Fitting an antibody Fv to archaeal SRP19

The site on the archaeal signal recognition particle 19 kDa protein (SRP19) posed a problem of mixed chemistry. Hydrophobic side chains on a helix and a strand lay among acidic, basic and small polar residues, so a binder had to cover nonpolar surface while accommodating the charges around it. All structures and outcomes described here were computed, and none was measured.

Target sequence: MSSKKPTVIYPEYFDVRLKRSEGRKVPASEAVKSPNIDELSIILSKLGCDFSISESRHPSNWASSKGCLKVNAQFSKTQLLHKLGAGLKELRKTN

Starting antibody Fv: VH: EVQLQQSGAELVKPGASVKLSCTASGFDIKKAIMHWVKQRPEQGLEWIGRIIPEYGIIRYDPKFQGKATITADTSSNSAYLQVSSLTSEDTAVYYCARSYVGNRDLPYWGQGTSVTVSS VL: DIQMTQTTSSLSASLGDRVTISCRASQDIDYKLNWYQQKPDGTVKLLIYYADKLQSGVPSRFSGSGSGTDYSLTISNLEQEDVATYFCQQGYGLAFTFGGGTKLEIK

Modelled complex:
């Protein structure tokens, strides 16, 4: 098996304050206010995923400094998004 | 009562390494994020990095990559900072601090450890 | 990284005064702005988090305000124990960064 390109995950995907057109990728029921890299990292570790934290810069995206995660997982991107969204909701409940 | 007790002052030679400790009481570091902050004489505060001890997740400010090493020992409820290849620029007070998971502030700080690098 | 600027490095005021300390971020930080007090003995304490939330145990004469790139700490009815250096810090980016500090003295 050849290695798979890592899935790129941005915290904005799970931000309940953002519209889908603004970058949210999950329903509001799987989103939280101001998600961050630390929370997502914890959930990925619980899922047993290898990942790295990256500060990606695109010439047209000068505003973002929240970073991203590059995830090597056996899950599809859609499966990963729902697992991360559910994980964020659970993490916020336990504080 | 939440407390962070840091190790005592260090006088060290250039080129050596130093390892500082921060022992928590009143909470379990497995349920926290532990941070290190540097303050040089007459300078501001610089964030070095943090560890999430339960999962061993570590992040450094890029300027401290290769200079600082952050570790934790959950059995002793302690976090550590090692500073290597010491120069006069490393003379500073080093603080440990705690945040809650999900928060981006530092509500609890240790008393600081003074490190002096002199030849 | 996100630069935090406190243009006033020191400030002198009288007991009972109202003082305001400013902090400017190099980009919008979405209210992720915290204020710390460092006493002369080196003790550091969180005062204000999320721009305007008062930390437990901090006197109500401290308040925070602002949004976007511009934030302020206000100390009303200045007391002798308020002699300290005040730092802002952003929690928006991957790395935390601090302002240069504002040293407050009582004349």
């Amino acid at each position: 098996m050849s290695s798979k390109k890592p899935t790129v995950i941005y915290p904005e995907y799970f931000d309940v304050r953002l519209k889908r057109s603004e970058g949210r990728k999950v329903p509001a029921s799987e989103a939280v206010k101001s998600p961050n890299i630390d929370e997502l990292s914890i959930i990925l570790s619980k899922l047993g995923c290898d990942f790295s934290i990256s500060e990606s810069r695109h010439p047209s995206n000068w505003a973002s400094s929240k970073g991203c995660l590059k995830v090597n997982a056996q899950f599809s991107k859609t499966q990963l998004l729902h697992k991360l969204g559910a994980g964020l909701k659970e993490l916020r409940k336990t504080n | 009562e939440v407390q962070l007790q840091q190790s005592g002052a260090e006088l060290v030679k250039p080129g050596a390494s130093v390892k500082l400790s921060c022992t928590a009481s009143g909470f379990d570091i497995k349920k926290a994020i532990m941070h290190w902050v540097k303050q040089r004489p007459e300078q501001g505060l610089e964030w070095i990095g943090r560890i999430i001890p339960e999962y061993g997740i570590i992040r450094y400010d890029p300027k401290f990559q290769g200079k600082a090493t952050i570790t934790a020992d959950t059995s002793s409820n302690s976090a550590y900072l090692q500073v290597s290849s010491l120069t006069s620029e490393d003379t500073a007070v080093y603080y440990c601090a705690r945040s809650y998971v999900g928060n981006r502030d530092l509500p609890y700080w240790g008393q600081g450890t003074s490190v002096t690098v002199s030849s | 990284d996100i630069q935090m600027t406190q243009t006033t490095s020191s400030l002198s005021a009288s007991l009972g005064d109202r003082v305001t300390i400013s902090c400017r971020a190099s980009q919008d930080i979405d209210y992720k702005l915290n204020w710390y007090q460092q006493k002369p003995d080196g003790t550091v304490k969180l005062l204000i988090y999320y721009a305007d939330k008062l930390q437990s145990g901090v006197p109500s004469r401290f308040s925070g305000s602002g949004s976007g790139t511009d934030y302020s700490l206000t100390i009303s009815n200045l007391e002798q124990e308020d002699v300290a250096t005040y730092f802002c810090q952003q929690g928006y980016g991957l790395a935390f960064t601090f302002g240069g500090g504002t040293k407050l003295e009582i004349k």

Residues are numbered sequentially along each chain, not by an antibody scheme. Binder residues carry the prefix VH or VL, and unprefixed residues belong to the target.

In the starting model, VH I52, VH Y55 and VH I57 of CDR-H2 lay against the target helix around I42, while VH R50 and VH R104 formed salt bridges with D38. CDR-L3 met the strand and the loop around S65, and CDR-L1 faced R17. Each candidate was made from, and compared with, the best design so far, called the template.

The candidate carrying VH I52L scored below the template. Isoleucine had packed against both D38 and I42 on the helix, whereas leucine kept only I42. The two side chains are isomers, so the difference probably lay in shape.

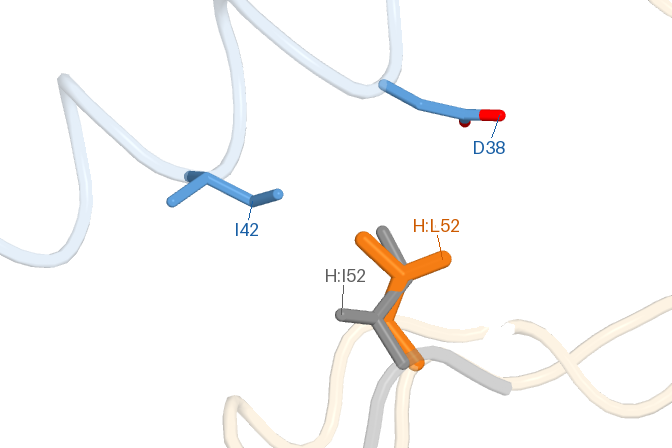
VH I52L beside target D38 and I42, with the old side chain in gray, the new one in orange and target residues in blue. Here and below, any dashes link polar atoms that lie close in one sampled model; the description keeps to bonds found in a majority of the models.

With VL L94T, predicted binding was reduced. This CDR-L3 leucine had touched I37, I53, E55, K66 and G67, and its backbone had hydrogen-bonded to that of S65. Threonine retained I53 and E55 and added a hydrogen bond to E55, which apparently did not repay the lost packing and backbone bond.

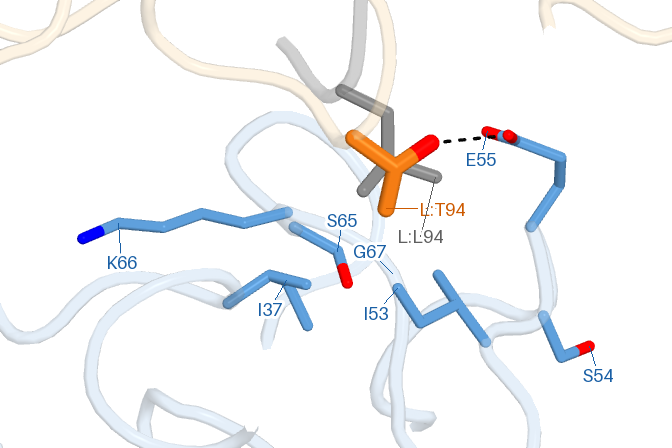
VL L94T among target I37, I53, E55, S65, K66 and G67.

The substitution VH Y55T was expected to hurt considerably. Tyrosine had stretched along the helix over I42, S45 and K46, but threonine fell short of K46. An aromatic ring can cover the aliphatic part of a lysine, and losing that broad surface plausibly caused the penalty.

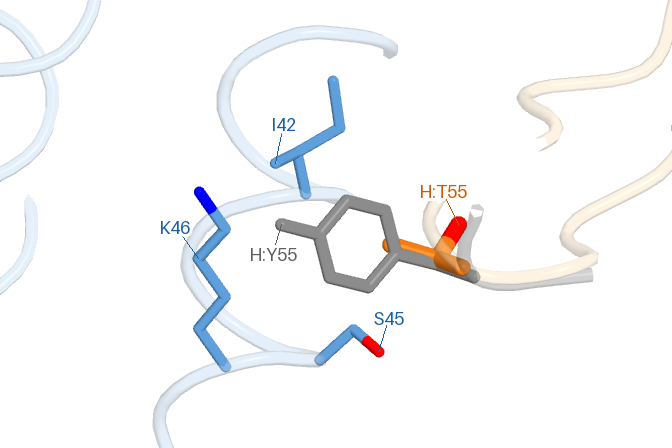
VH Y55T with target I42, S45 and K46.

VH I57Q left predicted binding essentially unchanged, and the template was kept. Isoleucine had rested on S41, I42 and F51; glutamine kept F51 and hydrogen-bonded to S45. Elsewhere, the VH G102 backbone gained a hydrogen bond to N36, while VH I52 lost D38 and VH Y55 lost I42. The polar gains seemed to balance the packing losses.

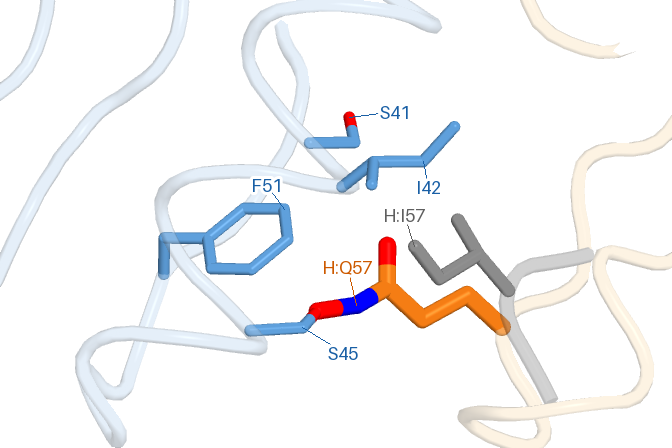
VH I57Q with target S41, I42, S45 and F51.

VH I52P scored far below the template. No reliable binding arrangement emerged, so the fate of the isoleucine's contacts with D38 and I42 could not be read. Proline restricts the backbone and lacks an amide hydrogen, and it may have distorted CDR-H2.

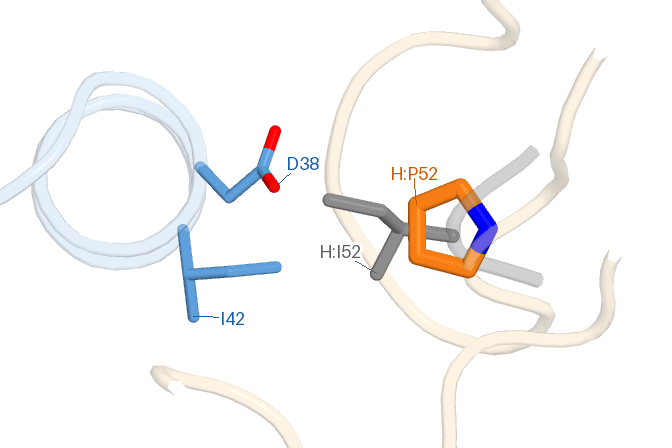
VH I52P near target D38 and I42.

For VL G93F, predicted binding was sharply reduced. Glycine had only grazed S65, and phenylalanine packed against it. However, VL I2 lost its contact with S65, and VL Q27 lost its hydrogen bonds to S65 and the A63 backbone. The added bulk in CDR-L3 appeared to push these neighbors off the target loop.

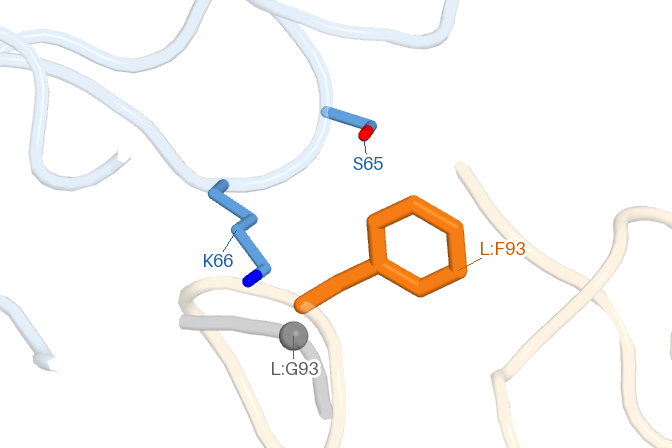
VL G93F beside target S65 and K66.

The pair VH I57M + VL L94I was expected to hurt. Methionine kept S41 but gave up I42 and F51. The new VL isoleucine held only E55 and K66, without the backbone bond to S65. Both positions lost contacts, so the cost could not be assigned to either alone.

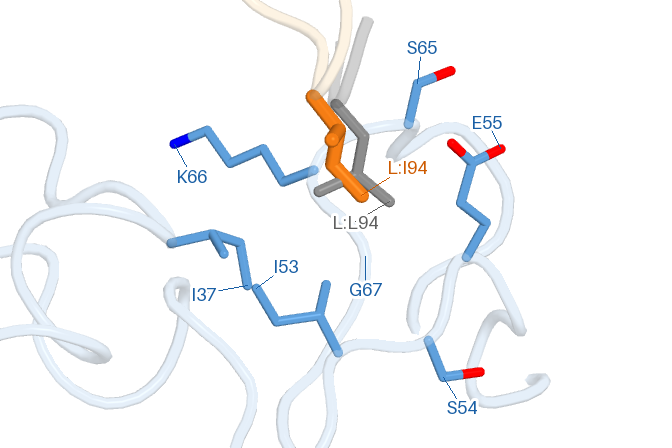
VL L94I among target I37, I53, E55, S65, K66 and G67.

VL D30W + VL L94Q scored far below the template, and the complex could not be modelled with confidence. The substitutions removed both the acid that had paired with R17 and the leucine that had bridged I37, the strand and the S65 loop. Either loss could have mattered.

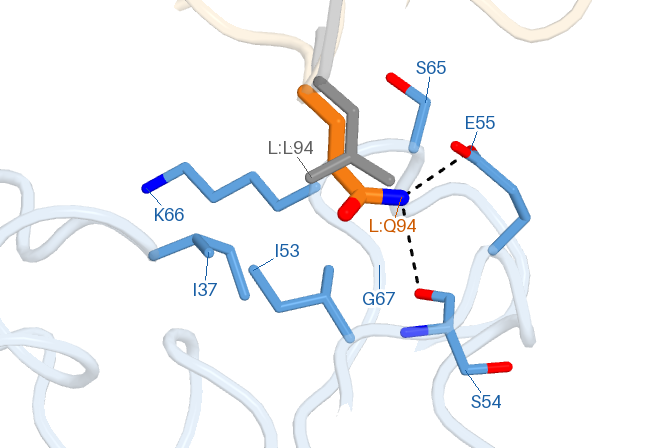
VL L94Q with target I37, I53, E55, S65, K66 and G67.

Combining VL Y92E + VL L94G greatly reduced predicted binding. Glutamate preserved the tyrosine's packing against K66 and added salt bridges to R17 and K66, while glycine kept only the backbone bond to S65. Other contacts shifted: VL D30 gained a salt bridge to K33, for example, but VH I33 left D38 and VL I2 left S65. Losing the leucine's packing may have outweighed the new ion pairs, although neither substitution was tested alone.

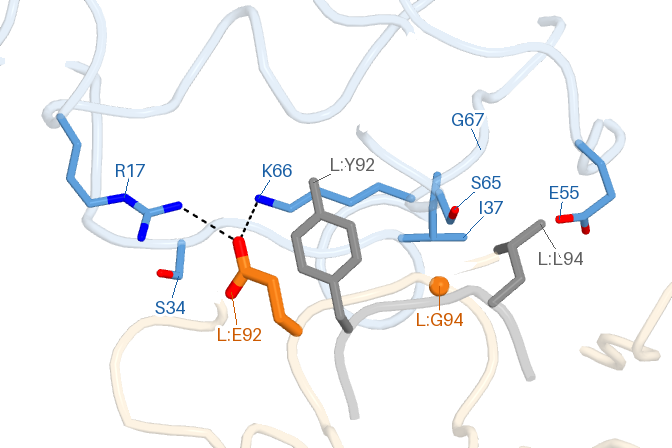
VL Y92E + VL L94G with target R17, I37, E55, S65 and K66.

VL G93R was expected to hurt severely. Where glycine had merely brushed S65, arginine reached E55 and formed a salt bridge. Meanwhile VH R104 lost its salt bridge to D38, VH I52 its packing against D38, and VL I2 its contact with S65. As with phenylalanine, a large side chain here seemed to unsettle the surrounding fit.

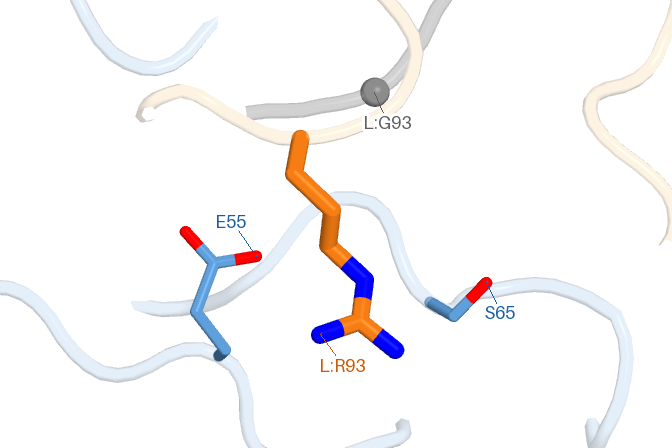
VL G93R with target E55 and S65.

The CDR-L2 substitution VL K53E scored below the template. Neither lysine nor glutamate made a persistent contact with the target, so the contacts did not explain this result.

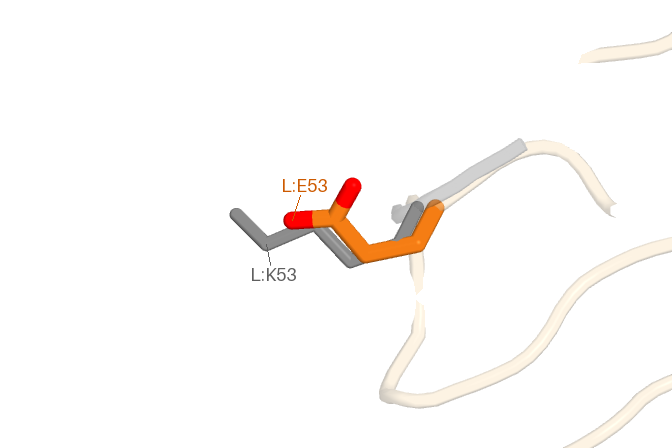
VL K53E, with no target residue close enough to be drawn.

With VH I57L, predicted binding was improved, and this candidate became the template. Leucine kept S41 and I42 but no longer touched F51. In addition, VL Q27 lost its bond to the A63 backbone, and VL D1 came near the like-charged E55. These changes did not account for the gain, though leucine may have sat more comfortably against the helix.

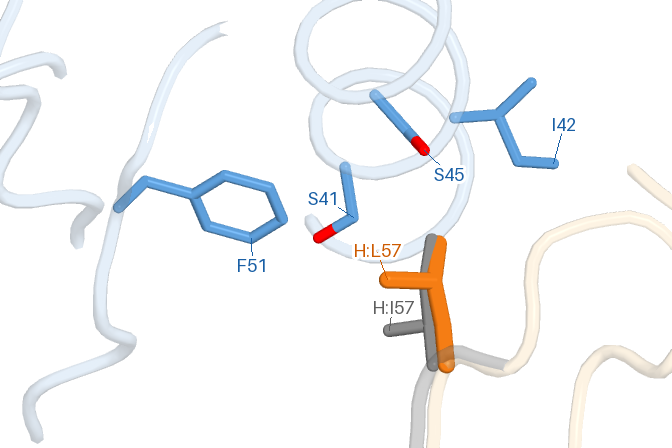
VH I57L with target S41, I42, S45 and F51.

VL D30Q, made on the new template, was expected to hurt. Aspartate had formed a salt bridge with R17, which neutral glutamine scarcely touched. VH L57 picked up S45 and VL D1 moved away from E55, but VH V101 lost a contact it had made with L91. The missing ion pair was the simplest explanation.

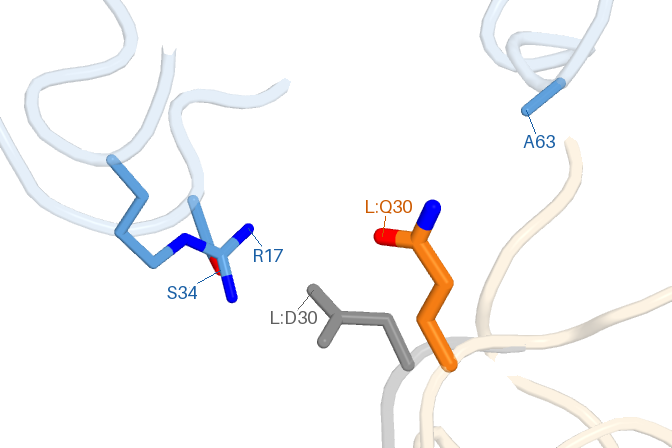
VL D30Q with target R17, S34 and A63.

VH V101I + VL K53Q scored about level with the template and was not carried forward. In CDR-H3, isoleucine kept the valine's contacts with I42 and L91 and extended to N95. The VL glutamine, like the lysine before it, had no lasting target contact. Either both substitutions were nearly neutral or their effects cancelled.

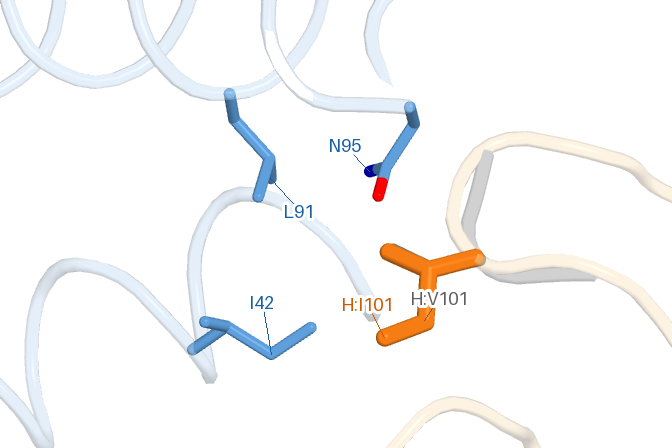
VH V101I with target I42, L91 and N95.

VH I52M reduced predicted binding relative to the template. Methionine touched D38 and I42 as isoleucine had, but VH Y55 lost S45 and VH L57 lost I42, suggesting that the longer chain disturbed its CDR-H2 neighbors.

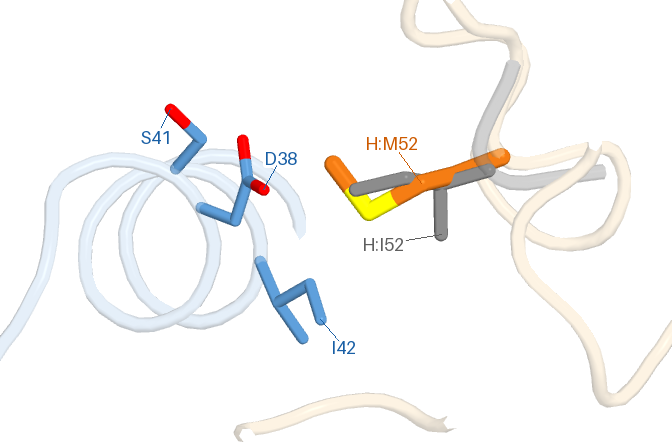
VH I52M with target D38, S41 and I42.

VH V101I + VL K32E was expected to help, and both substitutions entered the template. Isoleucine again added N95 to I42 and L91. In CDR-L1, VL K32 had hydrogen-bonded to S34 but placed a positive charge near R17; glutamate only skimmed S34 and removed that repulsion. VL Q27 also regained its bond to the A63 backbone, and VL D1 no longer lay close to E55. Since the earlier pair containing VH V101I had brought no gain, charge relief near R17 was a plausible cause, but VL K32E was never tested alone.

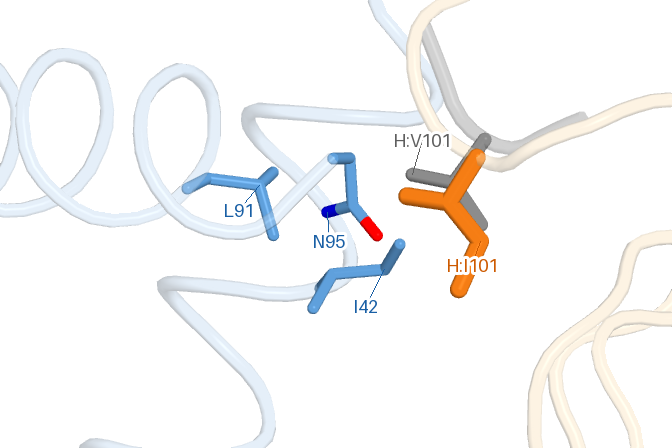
VH V101I beside target I42, L91 and N95.

The best design overall carried VH I57L + VH V101I + VL K32E. It scored above the starting Fv, and its interface was predicted with confidence.

Final sequence: VH: EVQLQQSGAELVKPGASVKLSCTASGFDIKKAIMHWVKQRPEQGLEWIGRIIPEYGLIRYDPKFQGKATITADTSSNSAYLQVSSLTSEDTAVYYCARSYIGNRDLPYWGQGTSVTVSS VL: DIQMTQTTSSLSASLGDRVTISCRASQDIDYELNWYQQKPDGTVKLLIYYADKLQSGVPSRFSGSGSGTDYSLTISNLEQEDVATYFCQQGYGLAFTFGGGTKLEIK

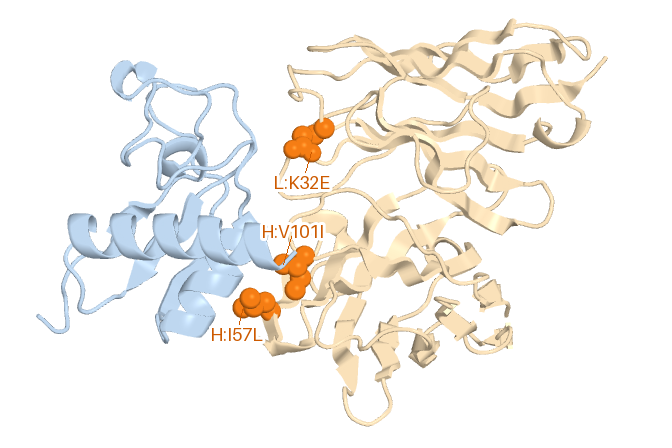
The whole final complex, with the target in pale blue, the binder in pale orange and the side chains that differ from the start as orange spheres.

On the target helix, the predictions favored closely fitted hydrophobic side chains: isoleucine at VH 52, tyrosine at VH 55, leucine at VH 57, and valine or isoleucine at VH 101, all meeting I42. Beside them, VH R50 and VH R104 paired with D38, though neither was varied. On the strand and loop, the predictions favored leucine at VL 94, with its broad packing and backbone bond to S65, next to glycine at VL 93. Near R17 they favored aspartate at VL 30 and, less certainly, glutamate over lysine at VL 32. They argued against replacing VH I52, shrinking VH Y55 or VL L94, adding bulk at VL 93, or placing an acid at VL 53. New salt bridges were not expected to help when they came at the expense of established packing.